# Minibinder mutations against a bacterial CoA-binding protein

The target was a bacterial CoA-binding protein, possibly a single domain of it. The site consisted largely of loops, bordered by helices and strands, and mixed hydrophobic and charged side chains.

Target sequence: MSDKRQRVVVVGASPNPERYSNRAMRMLLEHGHEAIPVHPAVAQIEGVPACKSLAEVSGPVDTATLYVSPIRSSAMQEELLKLKPQRVIFNPGAENPALRDALESADIKTIEACTLVMLRTKQF

Starting binder, 85 residues: QAELAREIKRLVRRYRRFKARTRERAQRSEEPYDENYEGGDYMEAANARYERFFRRFERYMRLYMEAYGRDFDNVQEFIDYFERQ

This is the structural model for those sequences.
Amino acid sequence: MSDKRQRVVVVGASPNPERYSNRAMRMLLEHGHEAIPVHPAVAQIEGVPACKSLAEVSGPVDTATLYVSPIRSSAMQEELLKLKPQRVIFNPGAENPALRDALESADIKTIEACTLVMLRTKQF
Amino acid sequence: QAELAREIKRLVRRYRRFKARTRERAQRSEEPYDENYEGGDYMEAANARYERFFRRFERYMRLYMEAYGRDFDNVQEFIDYFERQ
Repeated sequence: MSDKRQRVVVVGASPNPERYSNRAMRMLLEHGHEAIPVHPAVAQIEGVPACKSLAEVSGPVDTATLYVSPIRSSAMQEELLKLKPQRVIFNPGAENPALRDALESADIKTIEACTLVMLRTKQF
Repeated sequence: QAELAREIKRLVRRYRRFKARTRERAQRSEEPYDENYEGGDYMEAANARYERFFRRFERYMRLYMEAYGRDFDNVQEFIDYFERQ
């Protein structure tokens, strides 16, 4: 039986199919999750309309998975706190200890892991 | 079997160093190069390296479970077990 379906925000989702963040969009959709790309300049990714920022995301979010640099994710701290996802994933290369600490202090769980690996190994 | 456990511990140490390096990079004042909003070549390489670690851990976990009759729910539990050893 399938695992529970999640509403997932992919921050820094890429339209380039060779990028890990695009592969994450595809694999999330293949696993039956709702995947919401966030990108300031791209209208849609993998057939899903993109939000220009986290402020445009409505409704409860189970997971926000980050594919942006620490400089960019630090600039999003207040938006992430307001969004209140149940958890945030820092993919490899996106680690941000200060943001992690702020999220944990607000009772938002954080994980430093590759989203693709989590999906493939049934840890998502 | 003793050699298997030593190989796993060596892989765990390399994985820990890799994770420490990615955290350390985030803490330095160096600007991560970001050609596009969605991250750059460093992030792609880090993800690829992480995947290679986990494929090796998956193989070792299967071998270890077969050799010792020990069950693990997932690869992360397996890694955590050896980090505590």

No binder here was made or assayed, so all structures and effects on binding are predictions. Each mutant was compared with the parent, the best design up to that point, and its mutations were carried forward only where stated. All mutations were in the binder.

## T22W+A26T+E38N

In the first helix, T22 hydrogen-bonded to target E95 and A26 rested against it, while loop residue E38 hydrogen-bonded to target S14 and H39. The combination was computed to be unfavorable. T26 took over the bond to target E95, but W22 and N38 only grazed the surface. Losing the hydrogen bonds of E38 may have contributed.

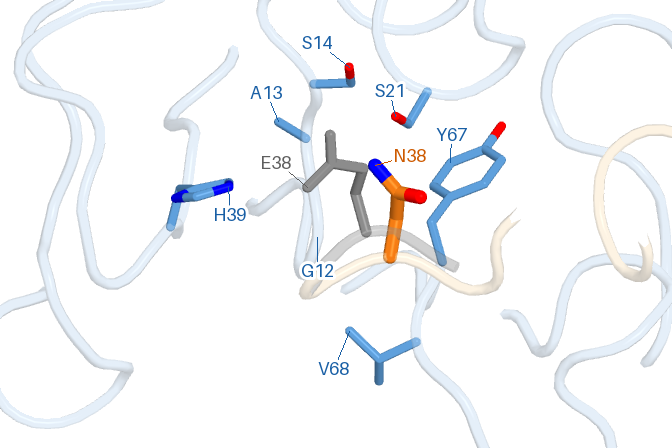
E38N near target G12, S14 and H39, with the old side chain gray, the new one orange and target residues blue. Each close-up shows one of several predicted models, with close polar atoms joined by dashes; only those that persist from model to model count as bonds in the text.

## N36D

Loop residue N36 only brushed target R19 and R72. Predicted binding was essentially unchanged. D36 formed a salt bridge with target R19, perhaps too exposed to water to add much.

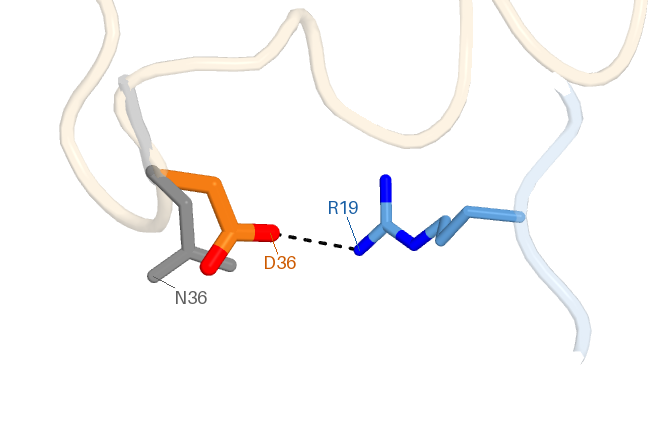
N36D beside target R19.

## N47W

N47, in the second helix, lay against target Y20 and P92 and hydrogen-bonded to the P92 backbone. The calculation strongly disfavored this mutant. W47 kept those contacts and reached target Y67 and N91, but binder T22, R23 and Y42 each lost an interaction. The rigid indole may have been too bulky to fit without displacing its neighbors.

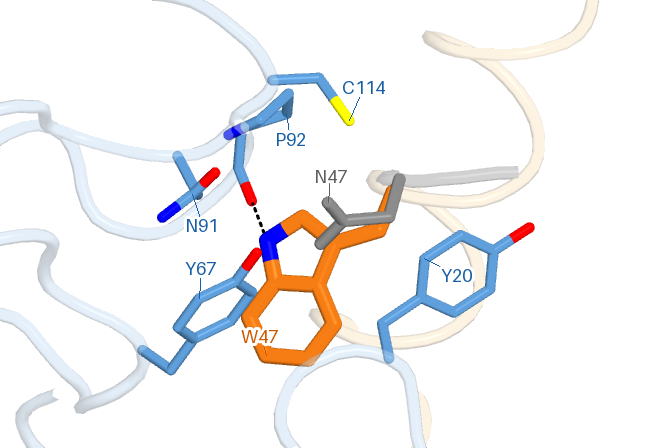
N47W among target Y20, Y67, N91 and P92.

## G39H+M43L+E44N

The backbone of binder G39 hydrogen-bonded to target R19, and M43 packed against target Y67, V68, G93 and A94. E44 made a salt bridge with target R19 and bonded to the Y20 backbone. The mutant was inferior by the score. L43 preserved the packing, but N44 lost the salt bridge and binder H39 made little contact. Replacing glycine may have strained the loop, although that mutation was not isolated.

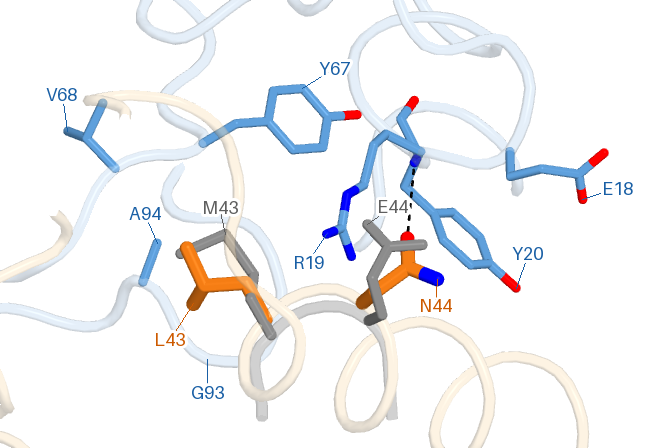
M43L and E44N with target R19, Y20, Y67 and V68.

## Y37T

Y37 extended from the loop across target G12, H39, P40, V68, R72 and M76. The score hardly moved. T37 retained only target P40 and R72, while binder N36 gained a backbone hydrogen bond to target H39. The ring apparently mattered less than its broad footprint suggested.

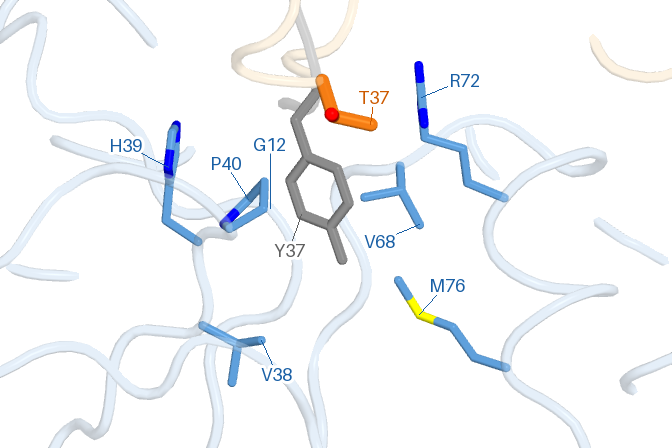
Y37T with target G12, H39, P40, R72 and M76.

## E44Q

E44 paired with target R19 and hydrogen-bonded to the backbone of target Y20. The mutation was computed to be neutral. Q44 gave up the salt bridge but kept the hydrogen bond, suggesting that the charge was dispensable.

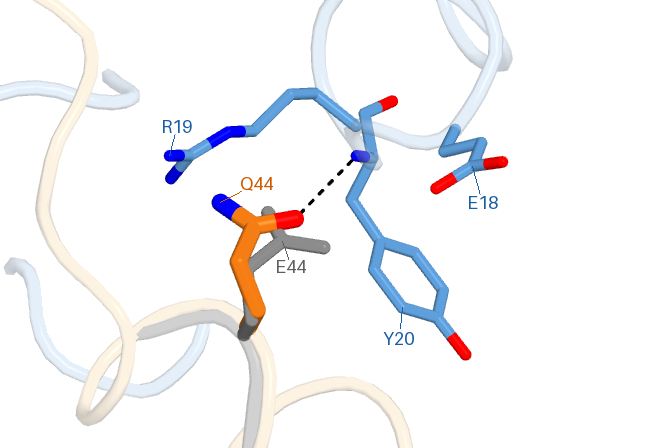
E44Q beside target R19 and Y20.

## M43L

M43 covered target Y67, V68, G93 and A94. Leucine alone left predicted binding about the same. It held all these contacts except A94, so a similarly sized hydrophobe seemed sufficient. This pointed toward G39H or E44N as the source of the earlier loss.

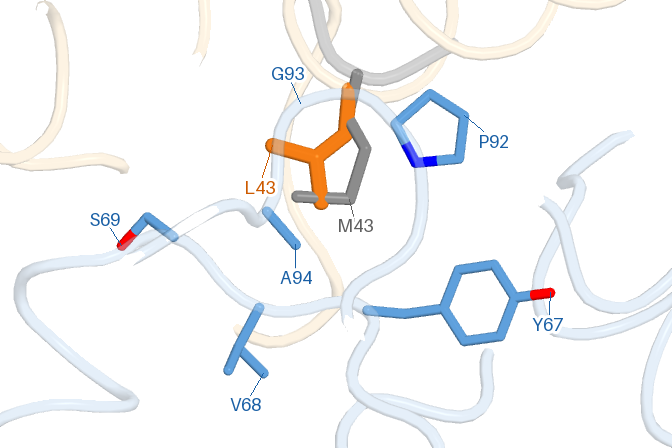
M43L against target Y67, V68, G93 and A94.

## T22V+D34S+M43T

T22 bonded to target E95, loop residue D34 skimmed target R72, and M43 occupied the patch around target Y67. Together the mutations were expected to reduce affinity. V22 traded its hydrogen bond for contact with target P92, S34 stayed marginal, and T43 reached only target G93. Threonine was plausibly too short and polar for a patch that accepted leucine.

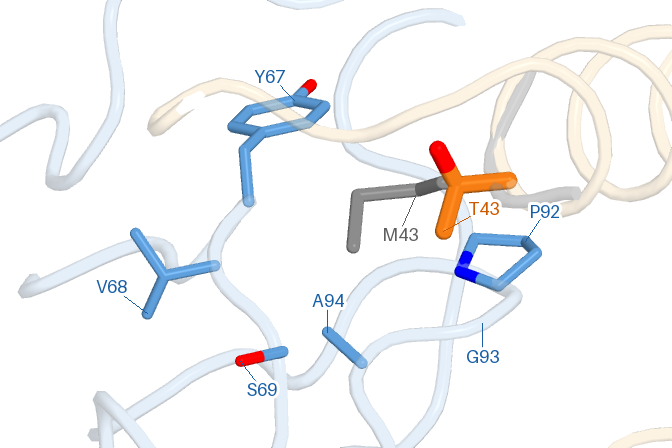
M43T near target Y67, V68, G93 and A94.

## Y42V+E44D+E58A

Along the second helix, Y42 touched target G93, while E44 and E58 formed salt bridges with target R19 and R120, respectively. The mutant scored level with the parent. D44 kept the glutamate's interactions, whereas V42 and A58 lost steady contact. New packing of binder A26 and Y33 on target P70 may have compensated.

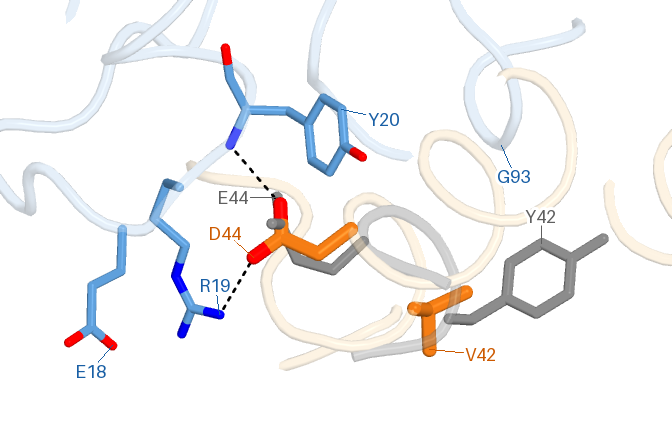
E44D and Y42V with target R19, Y20 and G93.

## E51D

E51, in the second helix, hydrogen-bonded to target Y20, packed against Y20 and V117, and formed a salt bridge with target R23. The calculation favored this mutant, and it became the parent. D51 kept the Y20 and V117 contacts but switched its salt bridge to target R120. The shorter acid may have helped offset repulsion between that arginine and binder R55. Binder K19 also gained a hydrogen bond to the target E112 backbone.

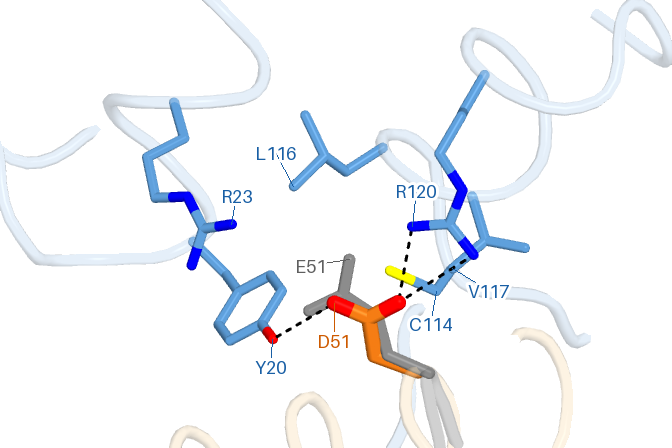
E51D among target Y20, R23, V117 and R120.

## K19R+E30R+N47M

K19, in the first helix, bonded to the target E112 backbone, loop residue E30 had no stable contact, and N47 sat against target Y20 and P92. Predicted binding improved, and all three mutations were carried forward.

Binder R19 kept the backbone bond and added a salt bridge to target E95, while R30 only grazed target I71. M47 lost the hydrogen bond to target P92 but extended to Y67 and N91. Tryptophan had touched the same residues, so methionine's flexibility may have let it fit where the ring could not. The gain could not be assigned to one mutation.

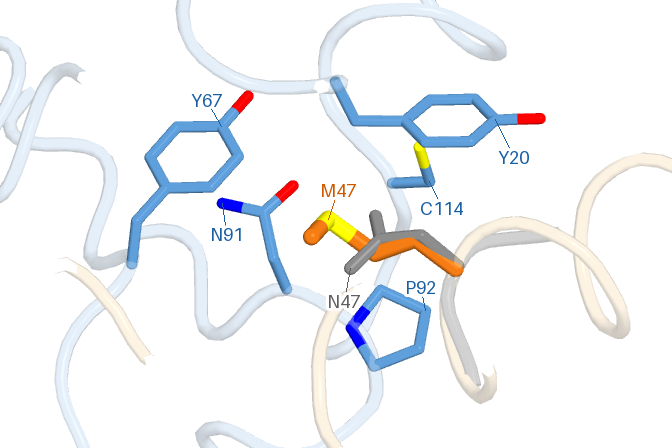
N47M among target Y20, Y67, N91 and P92.

## T22H+Q27L+Q76L

T22 bonded to target E95, Q27 packed on target P97, and the backbone of Q76, in the third helix, bonded to target Q123. This set was computed to be highly unfavorable. H22 bonded to target E95 and G93, L27 nearly left P97, and L76 kept only packing against Q123. Binder R19 lost its interactions with target E95 and E112, possibly because the larger histidine crowded it out.

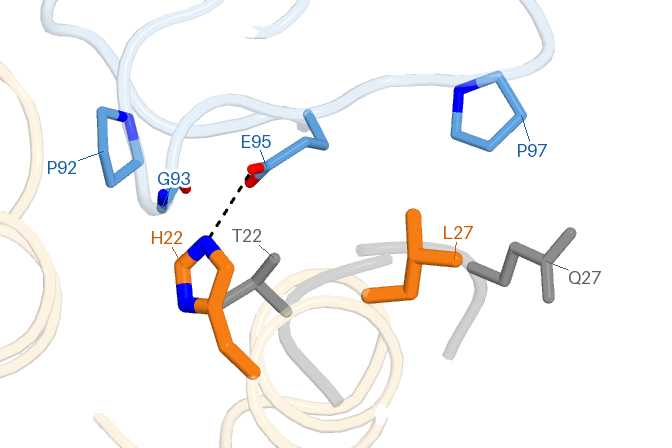
T22H and Q27L near target G93, E95 and P97.

## Y50H

Y50, in the second helix, lay across target P92, A113, C114 and V117. Histidine was expected to reduce affinity. It no longer reached target A113, and the smaller, more polar ring probably covered this nonpolar patch less well.

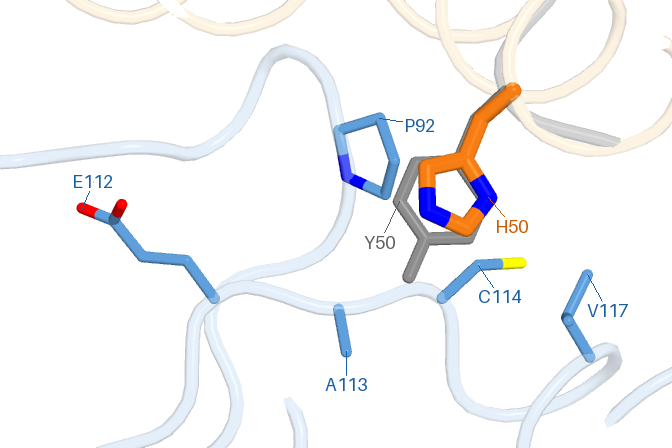
Y50H against target P92, A113, C114 and V117.

## D34S+D73K+V75T

D34 and V75 lightly touched target R72 and Q123, respectively, and D73 had no lasting contact. Predicted binding showed no clear change. S34 gained a backbone hydrogen bond to target R72, while K73 and T75 remained peripheral, which probably explained their tolerance.

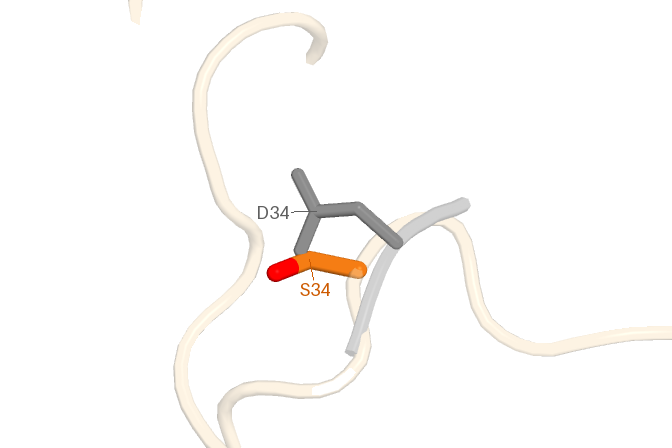
D34S, with no target residue close enough to be drawn.

## R23Y+E31I+N74S

Binder R23 packed against target E95 and formed a salt bridge with E112, E31 skimmed target I71, and N74 touched target Q123. The calculation did not separate this mutant from the parent. Y23 packed on target P97 and E112, I31 met target P70, and S74 stayed on Q123. The added nonpolar contact may have balanced the lost salt bridge.

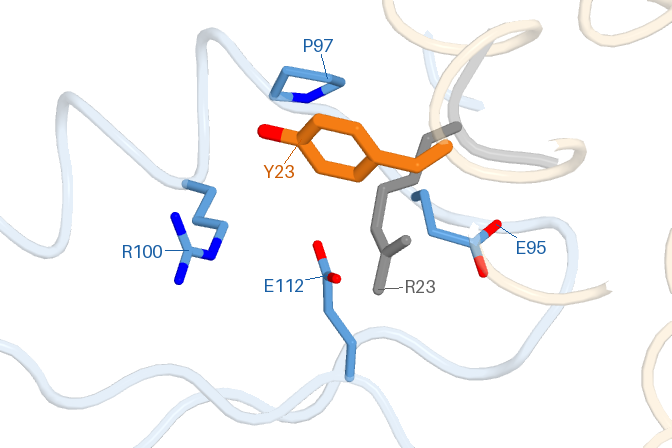
R23Y near target E95, P97, R100 and E112.

## R19N+P32L+Y50L

Binder R19 linked target E95 and E112, loop residue P32 packed on target I71 and R72, and Y50 covered the patch from target P92 to V117. The mutant was inferior by the score. N19 and L32 made no steady contact, and L50 kept only target P92 and C114. The reduced coverage echoed Y50H, though any of the three losses could have contributed.

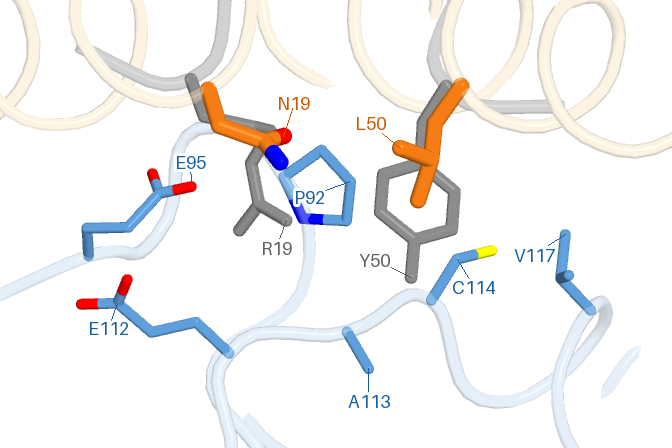
Y50L and R19N with target P92, E95, E112 and V117.

## P32N

P32 rested on target I71 and R72. This mutation was computed to be roughly neutral. N32 only brushed target I71, suggesting that the proline's packing contributed little.

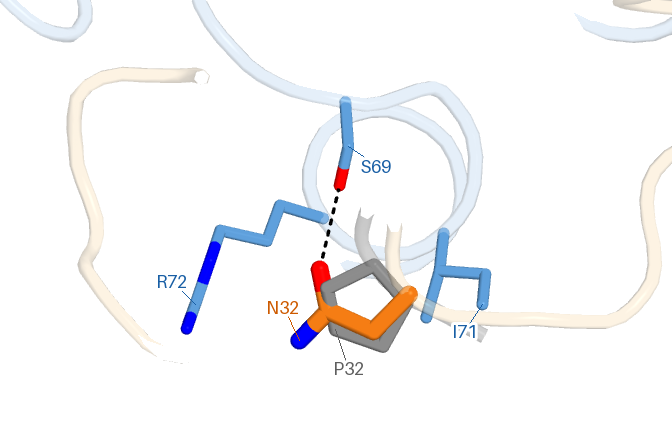
P32N near target I71 and R72.

## E58Q

E58 formed a salt bridge with target R120. Predicted binding was reduced. Q58 lost the bridge and made only faint contact with target T121. The charge may have helped beside R120, but E58A had been tolerated alongside two other mutations, so the bridge was not clearly essential.

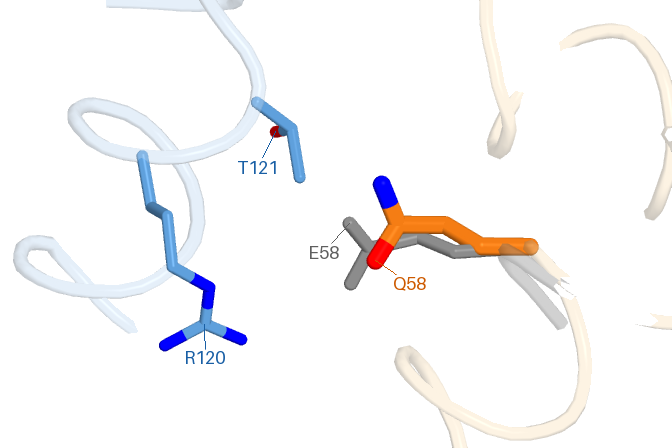
E58Q beside target R120 and T121.

## The resulting design and what the target wanted

The best design carried K19R+E30R+N47M+E51D and was superior to the start by the score, with a confidently predicted interface.

Final binder: QAELAREIKRLVRRYRRFRARTRERAQRSREPYDENYEGGDYMEAAMARYDRFFRRFERYMRLYMEAYGRDFDNVQEFIDYFERQ

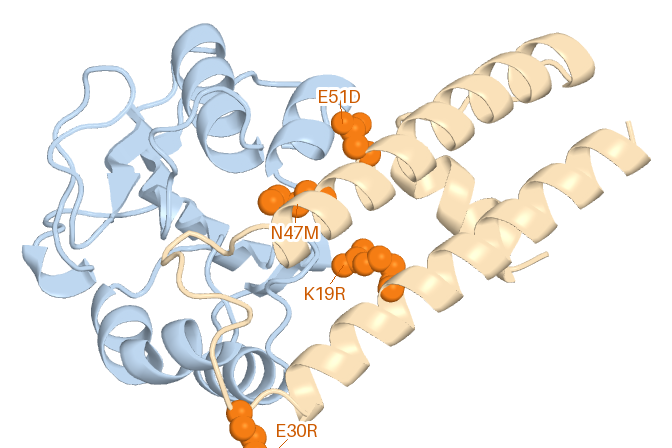
The final complex, with the target pale blue, the binder pale orange and side chains differing from the start as orange spheres.

The predictions favored a hydrophobic face on the binder's second helix: methionine or leucine at 43 against target Y67 and V68, and tyrosine at 50 over target P92, A113, C114 and V117. Flexible methionine at 47, between target Y20 and P92, belonged to an improved combination.

Around this face, they favored aspartate at 51 and, less certainly, glutamate at 58, both facing target R120. The best design also placed arginine at 19 against target E95 and E112, next to a small hydrogen-bonding threonine at 22. Binder positions 32, 36 and 37 tolerated substitution, and 44 did not need its charge.

The clearest choices to avoid were tryptophan at 47 and histidine at 50. Replacing T22, E38 or G39, or putting threonine at 43, was disfavored too, though these were tried only in combinations. Extra contacts alone did not reliably improve predicted binding, especially when existing ones were lost.